Mutating a helical minibinder against CesT

The starting design is a 67-residue minibinder that lays two helices against CesT, a Tir chaperone family protein from Oxalobacteraceae.

Target: MSDEQLQAWLAQLPLGQVLDIDGESIYLKLHGDGAELGALLLPAPTPLQVRNALQAGFSNARLYGAGLAYQRNENKLMLMQWLPGVSAWQDAADPLEQLLDQLAGWRAAGVSQNAAPAAVGINPDERRVRMQLTGSRS

Starting binder: MTPDEYIAEFERRLDRFDREDLPEERREDLLEIAAAALRLLAQLMQNPSRQTANEIEEYIEAMEAAL

In silico complex, binder last:
């Protein structure tokens, strides 16, 4: 997609409501002098899924622009990122692409794991297939 | 504290969370605290400030008190 096509598409997107972008539920909501970019990671996670997601989030905190957020009253795990100075989707193109890449990483980890009831996530064992498509990791 | 040191503090408390025999309501409270802290940590890395660091430290203390 060219930059011109991307900007035209972004210009059509509404603010403050959840949209379907590449199969992901994503929103950009204005707040003060910036915006919150958010995405639904897991609807209705179990407490174990939340605990394991938080462990992965803390372990990888330096790698992601969007942070994991748990909405307890709606029982949802979200990815959320504060974007200072952003007032429209056109300003959020790069963070949006990074968020979609991050979501793809989380989805690949979930797809590769057929977790025992105890744990999913970042450690090796039966879960070594998740983010190891190249056969390396540290 | 550095971001790596904050990460280590929260990871230690998640390890204790796994080992403690806590009431279900307390477990849910702890997960909510940890999630709020993780959001603040992401914010700190994007936009360092003493205020955000102080808030993260308050969440470490809250998690410790609930454990």
């Amino acid at each position: 997609m060219s930059d011109e096509q991307l900007q035209a598409w972004l210009a059509q997107l509404p603010l403050g409501q959840v949209l379907d972008i590449d199969g992901e539920s994503i929103y950009l909501k204005l707040h003060g002098d910036g915006a919150e970019l958010g995405a639904l990671l897991l609807p209705a996670p179990t407490p174990l899924q939340v605990r394991n997601a938080l462990q992965a989030g803390f372990s990888n905190a330096r790698l992601y622009g969007a942070g994991l957020a748990y909405q307890r009253n709606e029982n949802k795990l979200m990815l959320m990122q504060w974007l200072p100075g952003v007032s429209a989707w056109q300003d959020a193109a790069d963070p949006l692409e990074q968020l979609l890449d991050q979501l793809a990483g989380w989805r690949a980890a979930g797809v590769s794991q057929n977790a025992a009831p105890a744990a999913v996530g970042i450690n090796p064992d039966e879960r070594r297939v998740r983010m190891q498509l190249t056969g390396s990791r540290s | 504290m550095t971001p790596d040191e904050y990460i280590a503090e929260f990871e230690r408390r998640l390890d204790r969370f796994d080992r403690e025999d806590l009431p279900e309501e307390r477990r849910e409270d702890l997960l909510e605290i940890a999630a709020a802290a993780l959001r603040l940590l992401a914010q700190l890395m994007q936009n360092p400030s003493r205020q955000t660091a102080n808030e993260i430290e308050e969440y470490i203390e809250a998690m410790e008190a609930a454990l």

The binder's first helix covers target Phe58 with Ile7, Phe10 and Leu14, while Asp4 and Asp18 pair with target Arg62 and Arg51. Its second helix sets Leu31 and Leu38 against largely nonpolar surface, and Glu28, Asp29 and Glu32 around target Arg72. All structures and binding outcomes here come from prediction, not from measurement. Each variant is built on and compared with the incumbent, the best design so far.

1. With p.Ala34Leu/p.Arg39Ser, predicted affinity falls. Leu34 gains contact with target Leu54, but serine is too short to reach target Ala69 and Met80 as Arg39 does. The lost reach may outweigh the added packing, though the two are not separated.

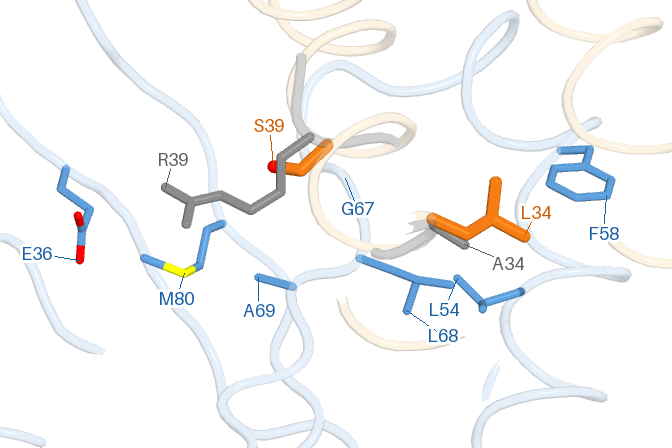
p.Ala34Leu/p.Arg39Ser near target Leu54, Leu68 and Met80, with old side chains gray, new ones orange and target residues blue. These views use one predicted model apiece and draw its polar contacts as dashes; the text follows the consensus of the predictions, so the two can differ.

2. For p.Phe10Thr/p.Leu38Ile, computed binding goes down. Thr10 still meets target Phe58, but offers less surface than a ring. Ile38, branched nearer the backbone than leucine, trades target Gly57 and Leu68 for Leu54. Either could loosen the fit.

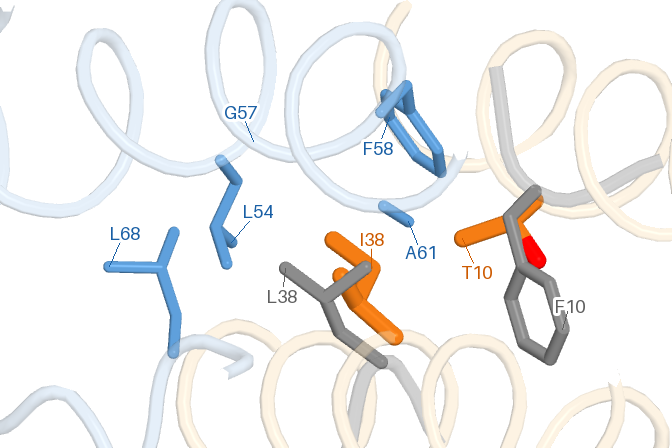
p.Phe10Thr/p.Leu38Ile with target Leu54, Gly57, Phe58 and Leu68.

3. The mutation p.Glu28Arg brings a predicted gain and becomes the incumbent. The salt bridge to target Arg72 goes, but the longer arginine lies against target Pro47 and Arg72 and hydrogen-bonds to Tyr70, Asn75 and the Pro45 backbone. That network plausibly repays the lost charge pair.

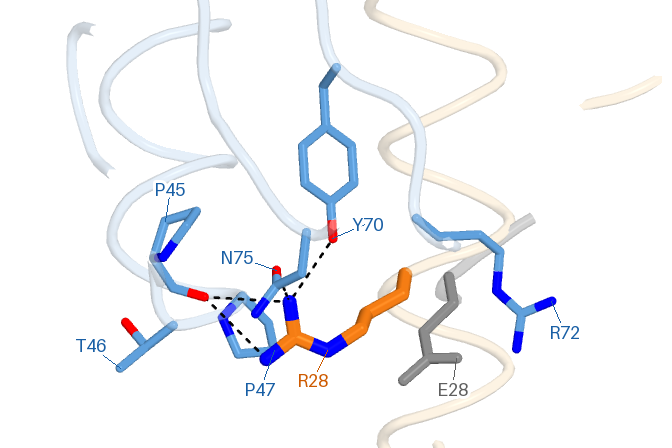
p.Glu28Arg among target Pro45, Pro47, Tyr70, Arg72 and Asn75.

4. Predicted binding is weaker with p.Asp4Asn/p.Glu32Val. Neutral Asn4 cannot keep the salt bridge to target Arg62. Val32 rests on target Tyr70 and Arg72 but lacks the glutamate's hydrogen bond to the Arg72 backbone. Both remove acids facing arginines, a likely cost.

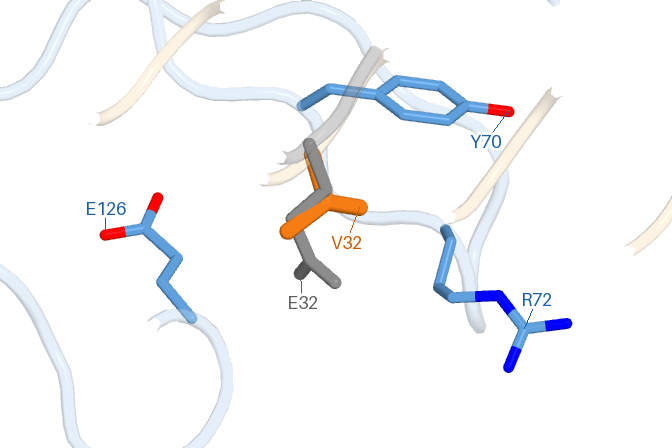
p.Glu32Val near target Tyr70 and Arg72, with the old binder laid onto the new pose.

5. The pair p.Ile7Phe/p.Arg28Met gives a large predicted loss. Phe7 contacts target Phe58 as isoleucine does, but binder Phe10 and Leu14 lose that ring. Met28 lies on target Pro47, Tyr70 and Arg72 without the arginine's hydrogen bonds. Either end of the interface could be responsible.

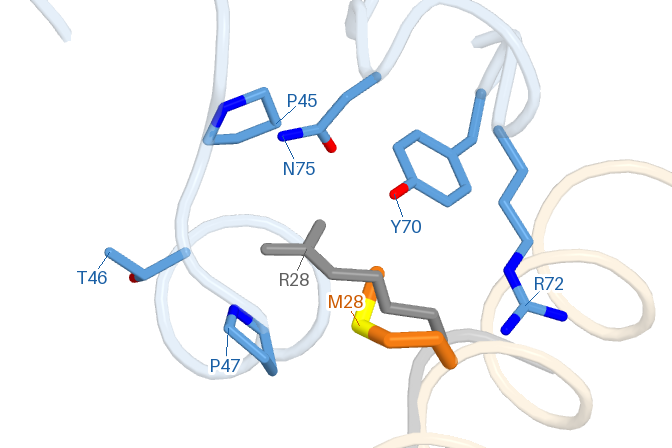
p.Arg28Met with target Pro45, Pro47, Tyr70, Arg72 and Asn75.

6. With p.Glu32Phe/p.Arg39Leu, predicted affinity falls sharply. Phe32 leans on target Arg72 without bonding to its backbone, and Leu39 gives up target Ala69 and a hydrogen bond to the Met80 backbone. Nonpolar side chains seem poor substitutes beside these exposed backbone groups.

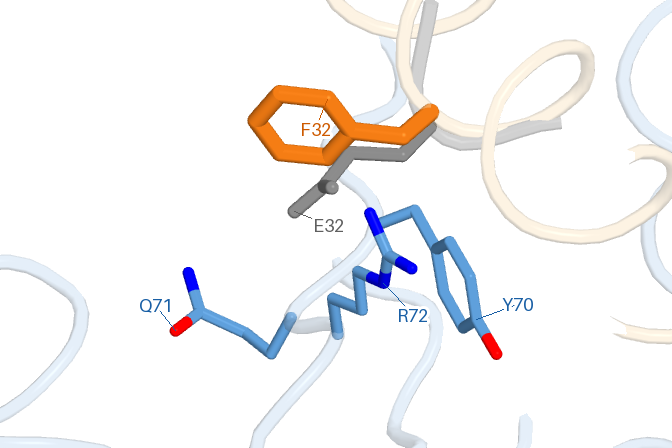
p.Glu32Phe beside target Tyr70, Gln71 and Arg72.

7. Computed binding goes far down for p.Leu31Met/p.Ala37Glu, and the binder can no longer be placed reliably. In the incumbent, Leu31 nestles among target Pro47, Val50, Arg51, Leu54 and Tyr70, whereas Ala37 makes no lasting contact. Position 31 is therefore the likelier suspect.

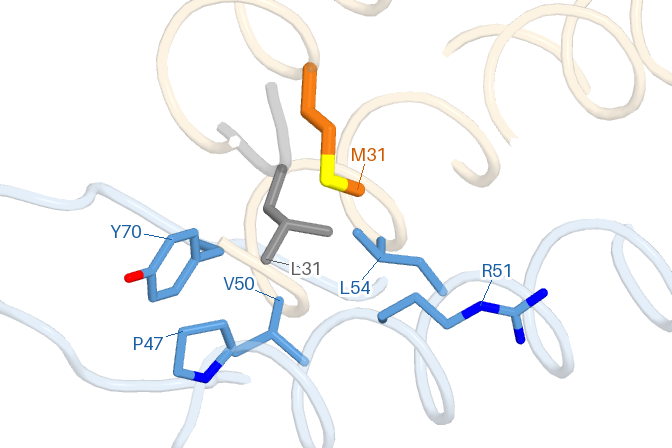
p.Leu31Met with target Pro47, Val50, Leu54 and Tyr70, the variant laid onto the earlier design's pose.

8. For p.Glu24Phe/p.Leu31Val, predicted binding is much weaker, with no dependable docking. Phenylalanine replaces a glutamate touching target Pro47, and valine shortens the side chain in the Leu31 pocket. An underfilled pocket is plausible, but the cause is not isolated.

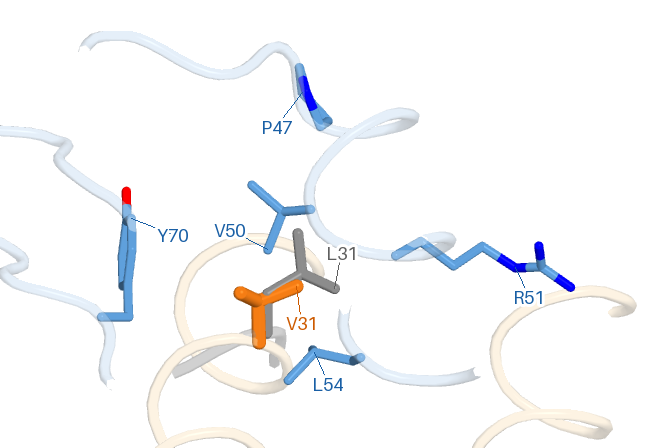
p.Leu31Val among target Pro47, Val50, Arg51, Leu54 and Tyr70.

9. On its own, p.Leu31Met produces a large predicted loss and an uncertain pose, so variant 7 needs no Glu37 to explain it. Methionine is also hydrophobic, but unbranched and more flexible. In this incumbent, leucine's shape apparently matters against target Val50 and Leu54.

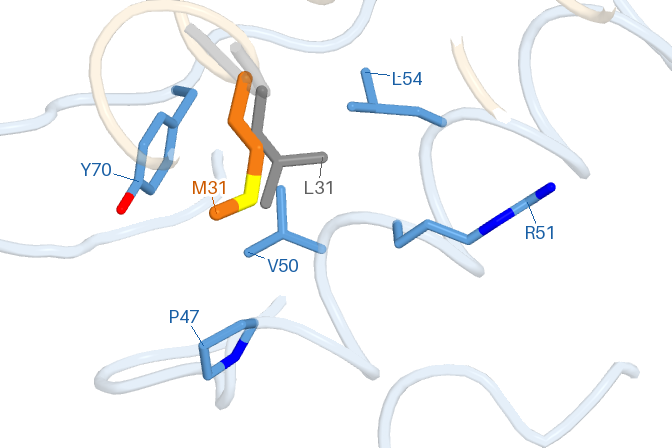
p.Leu31Met among target Pro47, Val50, Arg51, Leu54 and Tyr70.

10. With p.Asp18Tyr/p.Ala34Tyr, predicted affinity drops steeply and the complex is left unresolved. Tyrosine cannot replace the salt bridge from Asp18 to target Arg51. A second ring may be too bulky where little Ala34 grazes target Leu54 and Phe58.

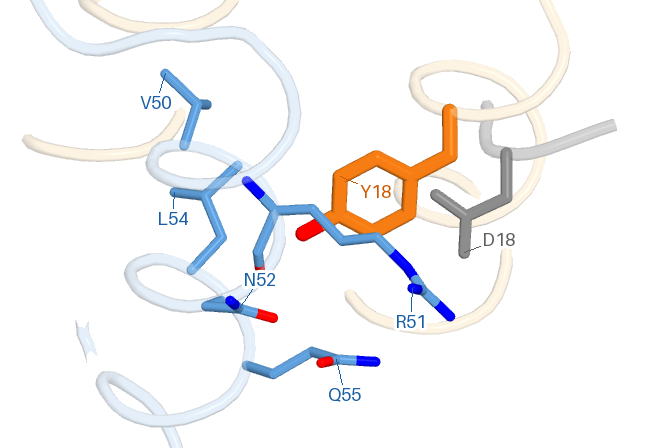
p.Asp18Tyr near target Arg51, Leu54 and Gln55.

11. For p.Leu31Met/p.Leu38His, computed binding goes up, and both mutations carry forward. Met31 keeps only target Val50 and Tyr70 of leucine's partners. His38 preserves the packing on target Gly57, Phe58 and Leu68, adds Gly67, and hydrogen-bonds to the Gly57 and Leu68 backbone. Since Met31 alone is a predicted loss, histidine makes the difference here, probably by satisfying polar groups that leucine can only cover. His38 with Leu31 remains untested.

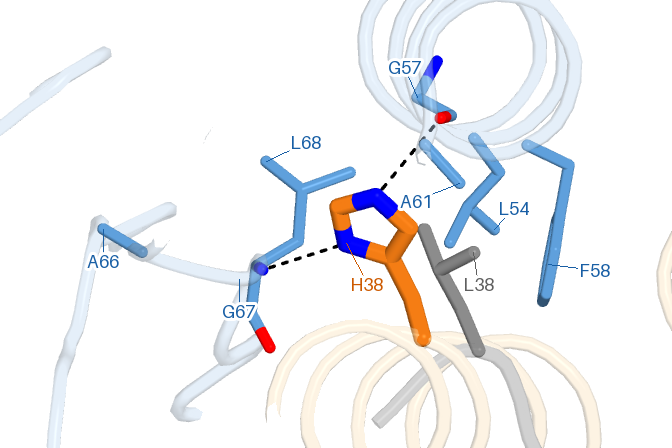
p.Leu38His among target Gly57, Phe58, Gly67 and Leu68.

12. Predicted binding is far weaker with p.Pro3Asn/p.Ala42Glu, and no convincing arrangement emerges. Pro3 only brushes target Arg62, and Ala42 the target loop from Tyr64 to Ala66. Such light contacts do not explain the result, although glutamate might crowd the loop.

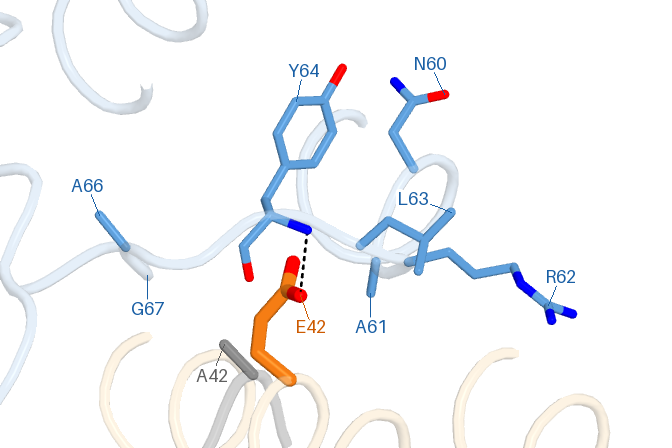
p.Ala42Glu near target Ala61, Tyr64, Ala66 and Gly67.

13. The pair p.Leu14Lys/p.Leu41Arg brings a heavy predicted loss, with the binder's position in doubt. Both leucines cover target Phe58, with Leu14 also on target Leu54 and Leu41 on target Ala61. Burying charges against this nonpolar patch is probably costly.

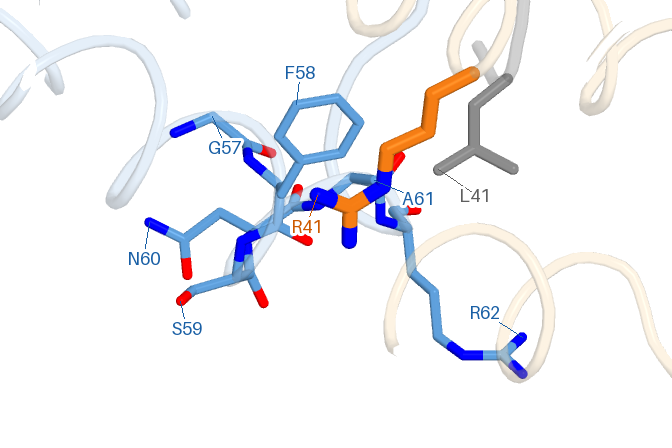
p.Leu41Arg beside target Phe58 and Ala61, the variant laid onto the earlier design's pose.

14. With p.Phe10Val/p.Glu24Lys, computed binding goes down sharply and the docking is unreliable. Glu24 hardly meets target Pro47, whereas Phe10 rests on target Phe58. As in variant 2, shrinking Phe10 accompanies a predicted loss, though the charge reversal could also contribute.

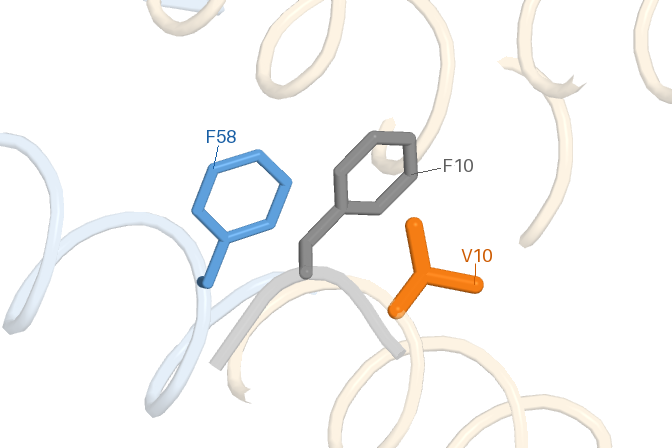
p.Phe10Val beside target Phe58, the variant laid onto the earlier design's pose.

15. Predicted affinity falls a long way for p.Glu25Val/p.Gln46Glu, leaving no trustworthy pose. In the incumbent, Glu25 skims target Arg72 and Gln46 touches target Gly65. One site loses a charge and the other gains one, but these peripheral contacts offer no clear explanation.

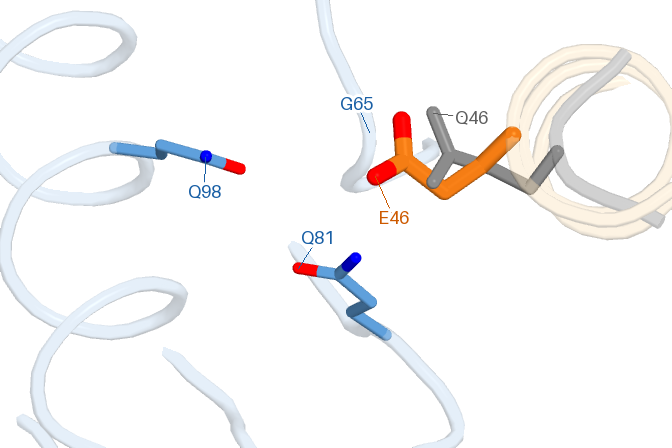
p.Gln46Glu near target Gly65, Gln81 and Gln98.

16. With p.Arg28Glu/p.Met45Ile, predicted binding is stronger, making this the incumbent. By now Arg28 has lost its network from variant 3 and merely lies against target Arg72. The restored glutamate hydrogen-bonds to target Tyr70 and removes a like-charge pairing. Ile45 covers target Ala61 and Arg62 as methionine does. Neither mutation can be credited alone, but the residue that suits position 28 may depend on its neighbors.

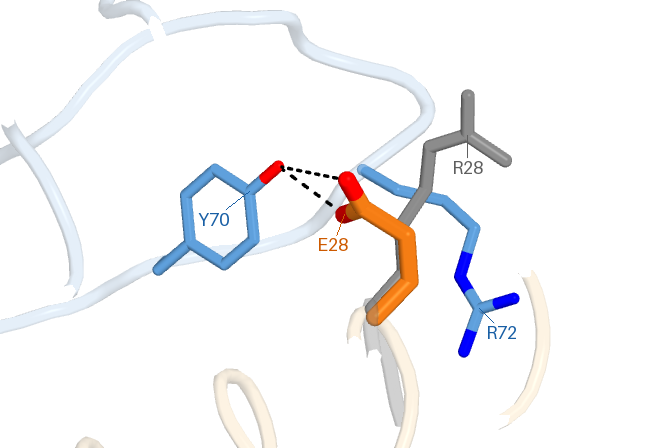
p.Arg28Glu beside target Tyr70 and Arg72.

17. The pair p.Glu11Ser/p.Glu32Pro gives a large predicted loss and no settled complex. Serine is probably too short for Glu11's hydrogen bonds to target Gln55 and Ser59. Proline removes Glu32's salt bridge and hydrogen bond to target Arg72, and may distort the second helix.

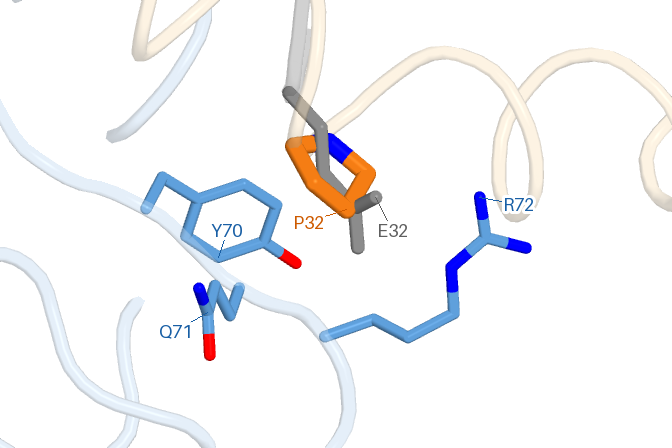
p.Glu32Pro with target Tyr70, Gln71 and Arg72, the variant laid onto the earlier design's pose.

18. For p.Ile45Asp, computed binding goes down. Isoleucine lies on target Ala61 and Arg62, but aspartate holds no stable contact despite the nearby positive charge. Binder Glu11 also loses its hydrogen bonds. This site appears to need nonpolar bulk more than a complementary charge.

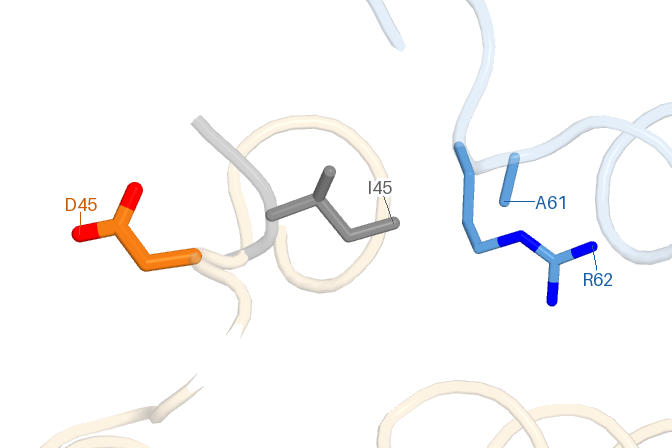
p.Ile45Asp beside target Ala61 and Arg62.

19. With p.Glu11Trp/p.Ala34Leu, predicted affinity falls steeply. Trp11 touches target Ser59 but forfeits the hydrogen bonds to it and to Gln55. Leu34 adds contact with target Phe58 while binder Leu14 loses it, suggesting rearranged rather than improved packing. The incumbent stands.

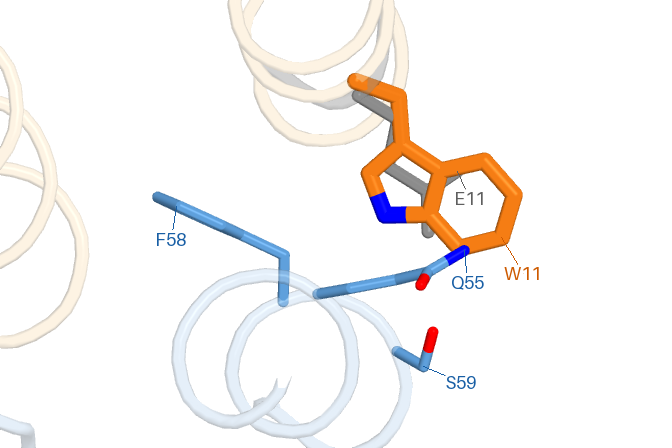
p.Glu11Trp near target Gln55, Phe58 and Ser59.

The best design is variant 16, which differs from the start by p.Leu31Met/p.Leu38His/p.Met45Ile, with position 28 back at glutamate. Its predicted binding is much stronger than the starting design's, and its interface is modelled with confidence.

Final binder: MTPDEYIAEFERRLDRFDREDLPEERREDLMEIAAAAHRLLAQLIQNPSRQTANEIEEYIEAMEAAL

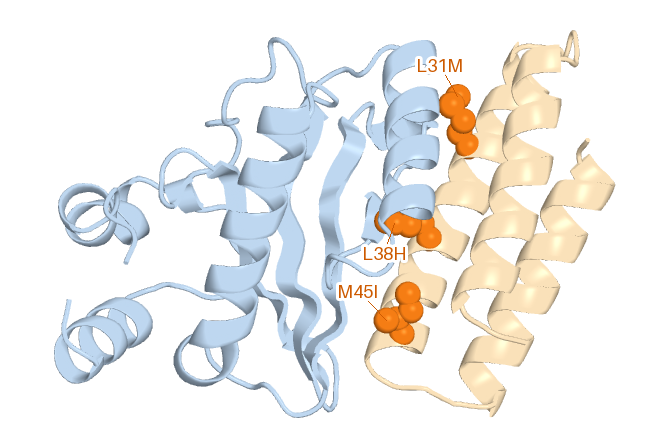
The final complex, with the target pale blue, the binder pale orange and side chains that differ from the start as orange spheres.

The predictions favor a nonpolar center over target Leu54, Phe58 and Ala61, supplied by binder Phe10, Leu14 and Leu41, with a hydrophobic residue at 45 and a small one at 34. At 38 they favor histidine, which both packs and bonds to the target backbone. Position 31 needs a hydrophobic side chain matched to its context: methionine is favored only alongside His38.

Around that center, the models favor binder Asp4, Asp18, Asp29 and Glu32 facing the target's arginines, Glu11 reaching target Gln55 and Ser59, and Arg39 reaching the strand around target Leu68. Position 28 does best with a hydrogen-bonding partner for target Tyr70. Avoid charging or shrinking the central side chains, replacing the polar anchors with hydrophobes, or putting proline in the second helix. Since most mutations come in pairs, these preferences are firmer as a pattern than at any single position.